# Mutating a minibinder against an OmpR family response regulator

The target was a DNA-binding response regulator of the OmpR family from Novosphingobium, possibly just one domain of it.

Target sequence: MNILMLEDEPLILMDLEFAAEDLGCRAMCASSVDEAMEILDHETVDCAILDVTLKDGETCVPVAEALAQRGIPYLLHSGDLDRHDETVRGLGAELVAKPASASRVIARAVSFAQDKPGETAVPQ

Starting 70-residue minibinder: MSEEERARRYWRALFTFVMMEDEGMTRAEAEVELEGHEGAFDDFSHETIFALADRRARRRGNRELMAILQ

The site centred on a helical stretch of the target, where hydrophobic Pro10, Leu11, Ile12, Met14 and Phe18 lay among acidic Asp15, Glu21 and Asp22, with Glu9 in the preceding loop. The binder met it with three helices and a loop. All structures and outcomes here were computed, and none was verified by measurement.

## 1. H37Y/D42E

With H37Y/D42E, the complex was predicted to be less stable than with the starting design. In binder helix 2, His37 had hydrogen-bonded to the target's Glu9. Tyrosine touched Glu9 and Pro10 but lacked that bond, the likely cause of the decline, since position 42 made no lasting contact with either side chain.

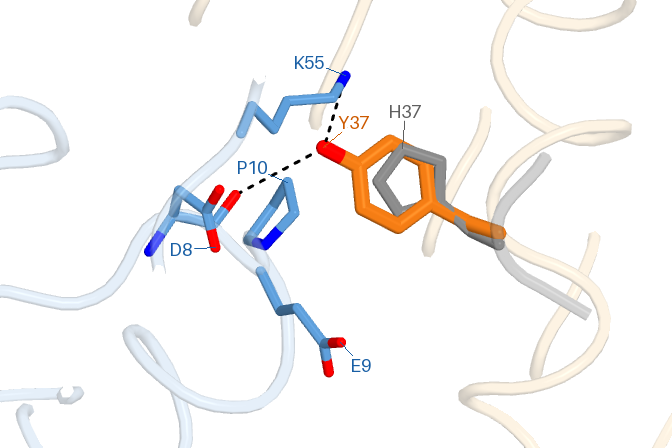
H37Y near target Glu9 and Pro10, with the old side chain gray, the new one orange and target residues blue. Here and below, any dashes link polar atoms that lie close in one sampled model; the text goes by what most predictions agree on, which may be fewer bonds.

## 2. D43I/F44D/R55F

In predicted binding, D43I/F44D/R55F made the binder far inferior to the starting design, and it could not be placed reliably on the target. Asp43 in helix 2 had touched target Ile12, and Phe44 in the loop had covered Leu11, Ile12 and Asp15, an unpromising spot for a negative charge. Phenylalanine also could not replace the salt bridges from Arg55, in helix 3, to target Glu21 and Asp22.

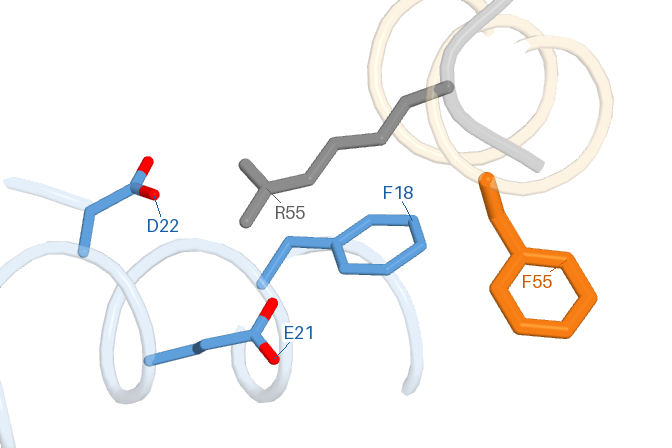
R55F laid onto the earlier pose, beside target Phe18, Glu21 and Asp22.

## 3. L14F/D42S/R59Q

L14F/D42S/R59Q amounted to a large loss for modelled binding, leaving the binder's position uncertain. Leu14 in helix 1 had rested against target Leu11 and Met14, where a ring may have been too bulky. In helix 3, glutamine removed the charge that had paired Arg59 with target Glu21.

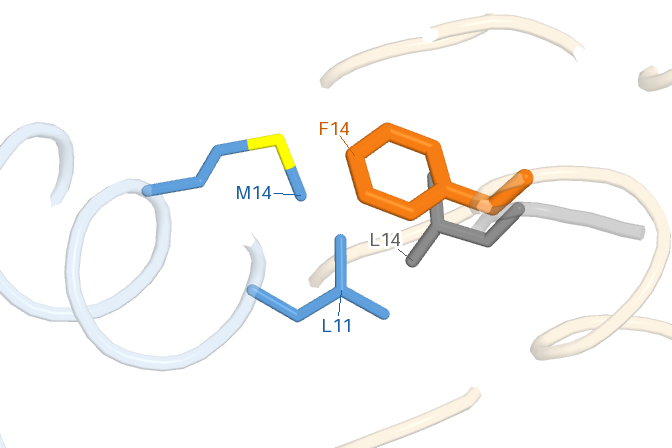
L14F overlaid on the earlier pose, with target Leu11 and Met14.

## 4. A40L/D43E/L52F/R55V

It seemed that A40L/D43E/L52F/R55V left predicted affinity much lower, with no dependable bound structure. Binder Ala40 had sat against target Glu9, Asp43 against Ile12, and Leu52, in helix 3, against Met14, Asp15 and Phe18. Enlarging all three may have crowded the interface, while valine gave up Arg55's charge and reach.

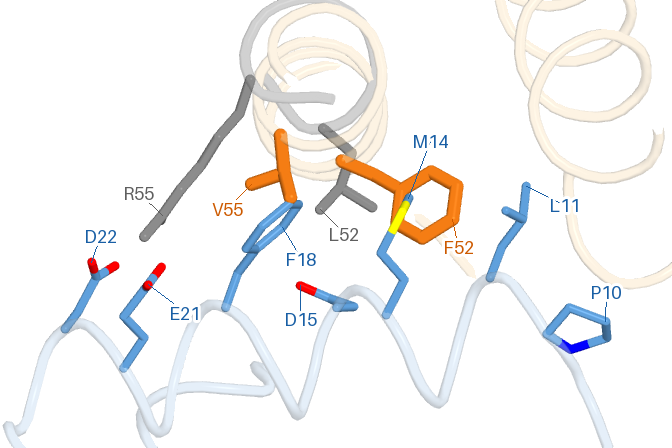
L52F and R55V on the earlier pose, facing target Met14, Asp15, Phe18, Glu21 and Asp22.

## 5. A40L/F44L/R55A

Once the binder acquired A40L/F44L/R55A, the complex was expected to be far less stable, and its geometry was unclear. The mutations added bulk beside target Glu9, shrank the hydrophobic group over Leu11 and Ile12, and removed the partner of Glu21 and Asp22. This candidate alone could not separate those effects.

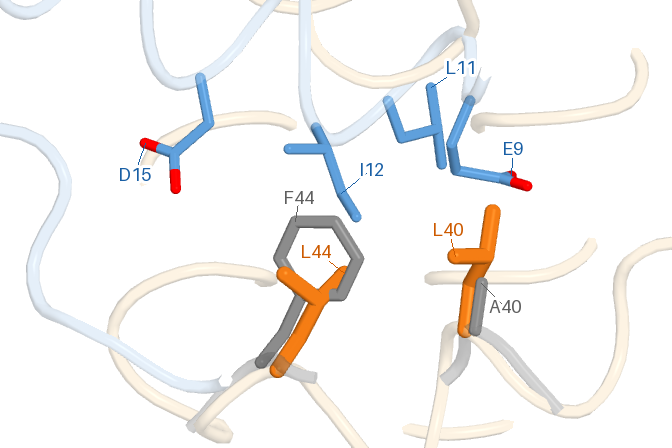
F44L and A40L placed on the earlier pose, near target Glu9, Leu11, Ile12 and Asp15.

## 6. L14F/R55M

L14F/R55M made the binder far inferior to the starting design in computed binding, and no trustworthy placement emerged. Methionine could in principle lie against target Phe18 as Arg55 had, but it could not form salt bridges. The ring at binder position 14 may again have fitted poorly against target Leu11 and Met14.

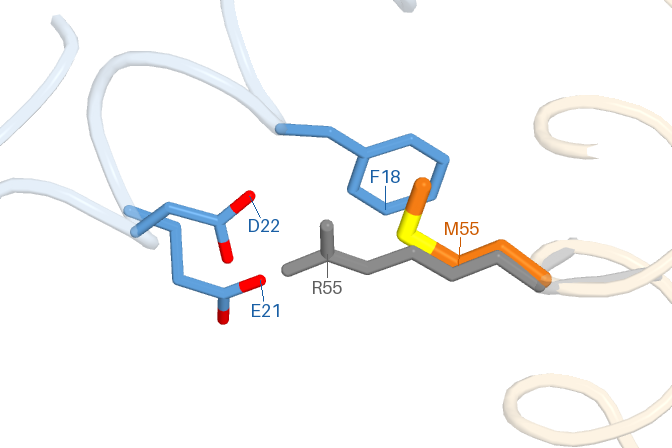
R55M superimposed on the earlier pose, with target Phe18, Glu21 and Asp22.

## 7. W11T/F44I/R55D

W11T/F44I/R55D read as a large loss for predicted binding. With no reliable complex, only the old contacts offered clues. Threonine offered target Leu11 less surface than binder Trp11 had, and isoleucine reshaped the loop's contact with Leu11 and Ile12. Aspartate at 55 would probably be repelled by target Glu21 and Asp22.

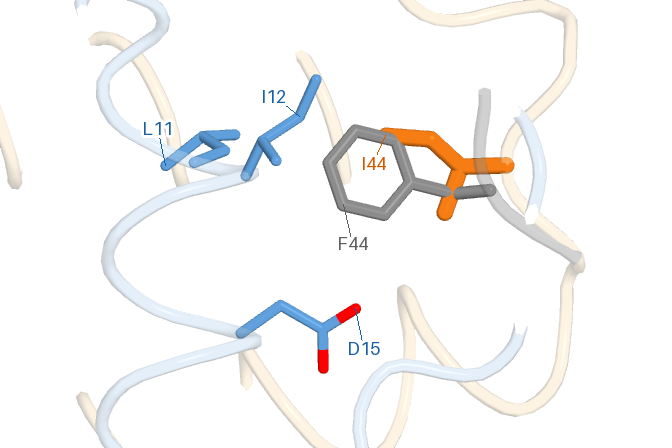
F44I set onto the earlier pose, beside target Leu11, Ile12 and Asp15.

## 8. L14I/A40M/R55M

L14I/A40M/R55M appeared to leave modelled affinity much lower, so the starting sequence remained the best design so far. The binder found no convincing position. Isoleucine shifted the branch point next to target Leu11 and Met14, Met40 needed more room near Glu9, and Met55 lacked a positive charge. Any of these could have contributed.

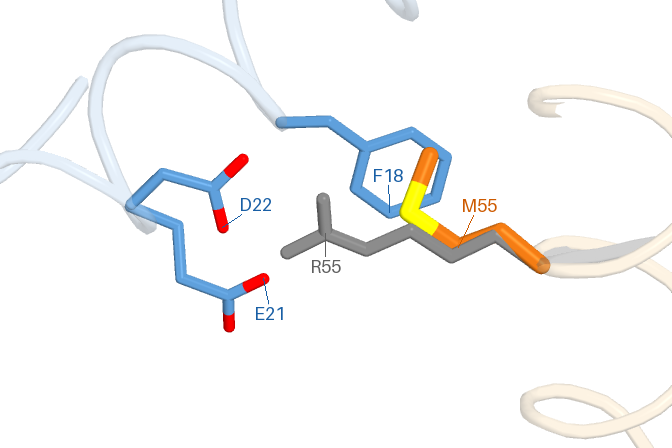
R55M laid over the earlier pose, near target Phe18, Glu21 and Asp22.

## 9. F44L/R59L

With F44L/R59L, the complex was predicted to be more stable, and both mutations were carried forward. Binder Leu44 kept the contacts with target Leu11, Ile12 and Asp15, while position 59 exchanged a salt bridge to Glu21 for packing against Phe18. Elsewhere, binder Val18 reached target Met14, Asp43 reached Lys98, and Thr48 reached Asp15.

Covering an aromatic ring may have been worth more than the salt bridge, although neither mutation was tried alone. The result also suggested that F44L had not been the main problem in candidate 5.

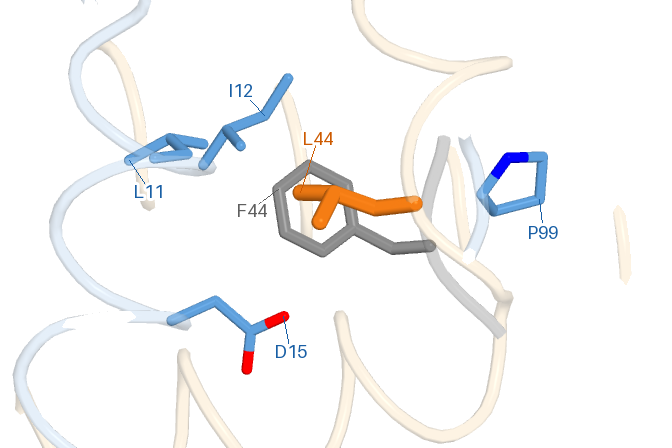
F44L with target Leu11, Ile12, Asp15 and Pro99.

## 10. W11F/T16V/D43Y/R56F

In modelled binding, W11F/T16V/D43Y/R56F made the binder superior to candidate 9, and all four mutations were kept. Tyr43 retained target Ile12 and Lys98 and extended to Gly79, plausibly because its ring spanned more surface. Phe11 still met target Leu11, and Phe56 gave Met14 a nonpolar neighbour in place of arginine. Position 16 stayed off the interface. The added contact made Tyr43 a possible contributor, but the gain belonged to the set.

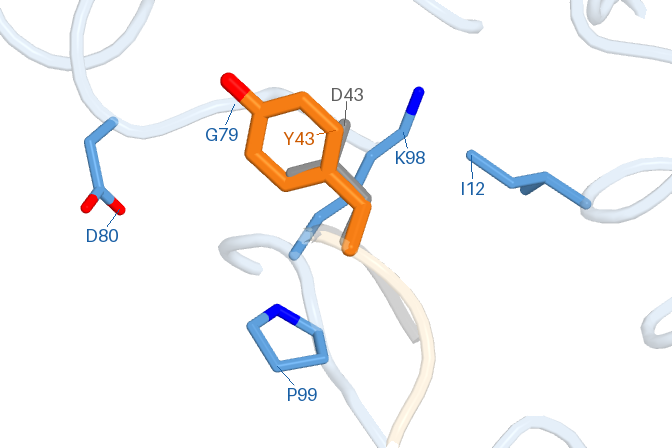
D43Y among target Ile12, Gly79, Asp80, Lys98 and Pro99.

## 11. F11Y/L44F/L52Q/F56D

Against candidate 10, F11Y/L44F/L52Q/F56D was a large loss for computed binding. Binder Tyr11 still touched target Leu11, but Phe44 lost Asp15. Gln52 kept Met14 while letting go of Asp15 and Phe18, and Asp56 only grazed Met14. Polar side chains probably suited this largely hydrophobic patch poorly.

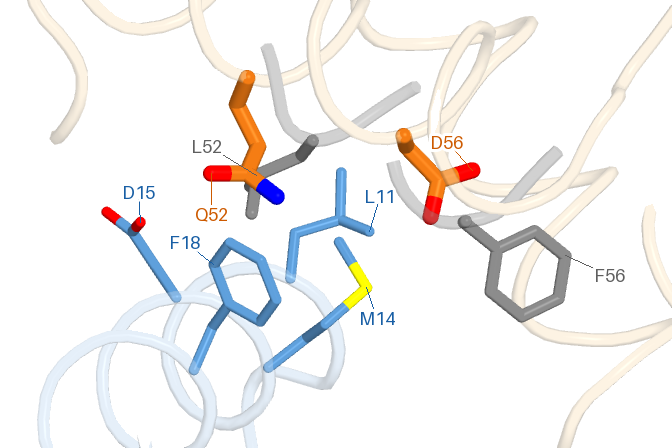
L52Q and F56D opposite target Leu11, Met14, Asp15 and Phe18.

## 12. F15R/V18F/T48V/L52F

F15R/V18F/T48V/L52F seemed to leave predicted affinity far lower, without a credible bound arrangement. Arginine put a charge where binder Phe15 had covered target Pro10 and Leu11, and valine removed Thr48's hydroxyl near Asp15. New rings at binder positions 18 and 52, both neighbours of target Met14, may have overfilled the space.

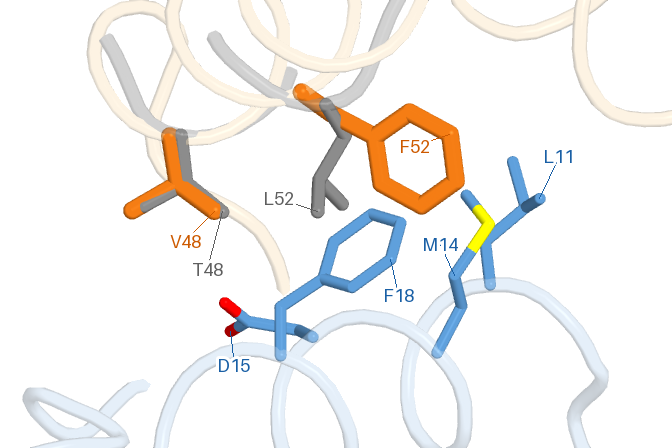
L52F and T48V overlaid on the earlier pose, with target Leu11, Met14, Asp15 and Phe18.

## 13. F56M/L59H

After F56M/L59H, the complex was expected to be less stable than with the best design so far. Met56 touched target Met14 and Phe18, but His59 lost Phe18. Helix 1 also loosened, with Leu14 leaving target Met14, and Phe15 and Val18 leaving Leu11. Binder Arg55, by then paired only with target Asp22, regained its bridge to Glu21, apparently too little to offset the lost packing.

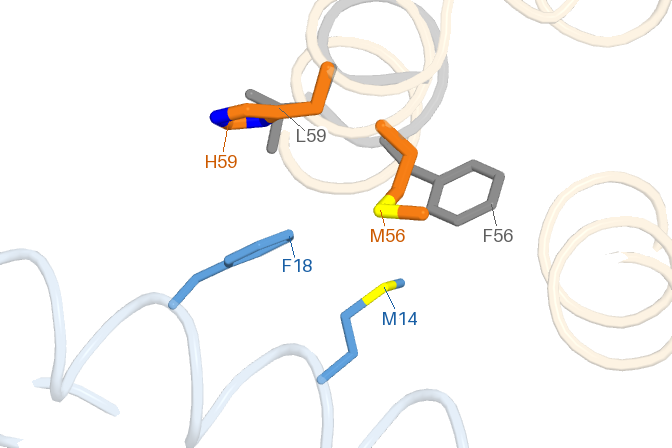
F56M and L59H beside target Met14 and Phe18.

## 14. F15I/G36I/A40V/R55F

F15I/G36I/A40V/R55F made the binder far inferior to candidate 10 in predicted binding, and its placement was unresolved. The mutations removed a ring from target Pro10 and Leu11 and a charged partner from Asp22. Binder Gly36 had made no lasting contact and Ala40 had adjoined target Glu9. Beta-branched residues at both positions may have destabilized helix 2.

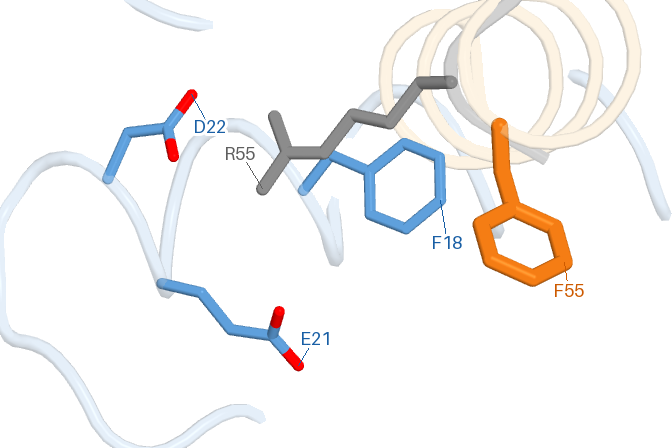
R55F placed on the earlier pose, next to target Phe18, Glu21 and Asp22.

## 15. R55F/L59I

R55F/L59I came out as a large loss for modelled binding. Phe55 still lay against target Phe18 but had no salt bridge to Asp22, and Ile59 failed to keep leucine's hold on Phe18. Binder Leu14 also lost target Met14, and Leu52 lost Asp15. Hydrophobic character alone seemed insufficient here, with charge and shape probably mattering too.

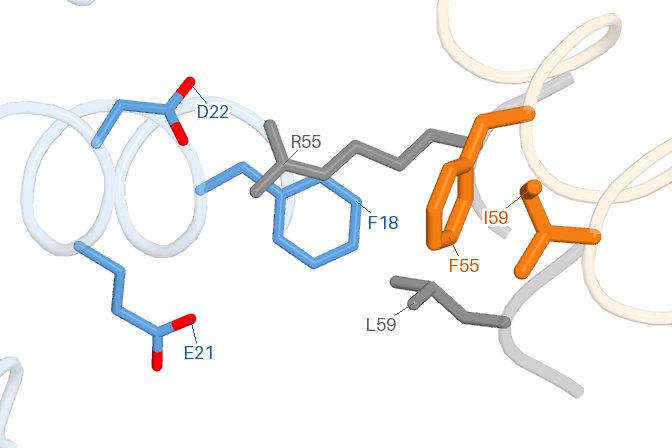
R55F and L59I with target Phe18, Glu21 and Asp22.

## 16. Y10N/E21F/D54L

Y10N/E21F/D54L appeared to leave predicted affinity higher than that of candidate 10, and the mutations were kept. Binder positions 10 and 21 in helix 1 and 54 in helix 3 had no persistent target contact before or after, and Phe56 lost its contact with target Met14. The contacts did not explain this gain.

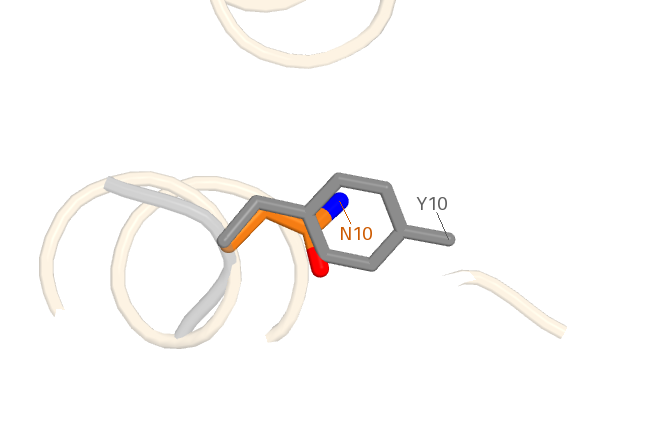
Y10N, with no target residue close enough to be drawn.

## What the predictions favored

Candidate 16 was the best overall, far ahead of the start in predicted binding and with a confidently modelled interface. It carried Y10N/W11F/T16V/E21F/D43Y/F44L/D54L/R56F/R59L.

Final sequence: MSEEERARRNFRALFVFVMMFDEGMTRAEAEVELEGHEGAFDYLSHETIFALALRFARLRGNRELMAILQ

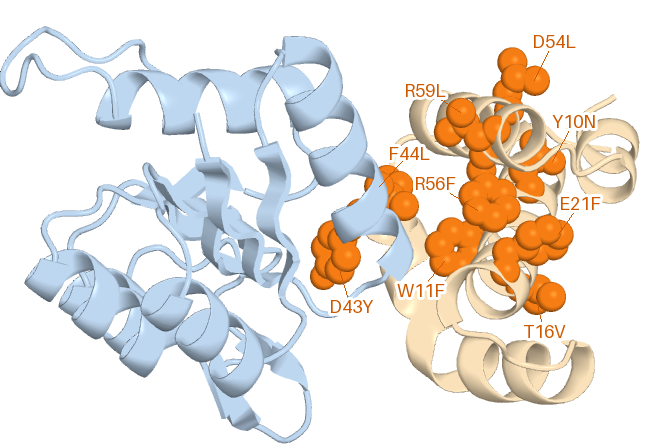
The final complex, with the target pale blue, the binder pale orange and side chains that differ from the start as orange spheres.

The predictions favored a well-fitted hydrophobic cover for the target helix. Binder Phe11, Leu14, Phe15, Val18 and Met19 together covered target Pro10, Leu11 and Met14, while leucines at 44, 52 and 59 followed the helix from Leu11 to Phe18. Binder Tyr43 extended an aromatic ring to target Gly79 and Lys98.

At the acidic ends of the site they favored polar partners: binder His37 hydrogen-bonding to Glu9, with small Ala40 alongside, and Arg55 pairing with Asp22 while resting on Phe18. Every candidate that replaced Arg55 fared far worse, although each also carried other mutations.

With the same caution about combined mutations, the predictions argued against losing those polar partners, enlarging binder positions 14, 18, 40 or 52, swapping leucine for isoleucine at 14 or 59, and putting polar side chains at 15, 44 or 52.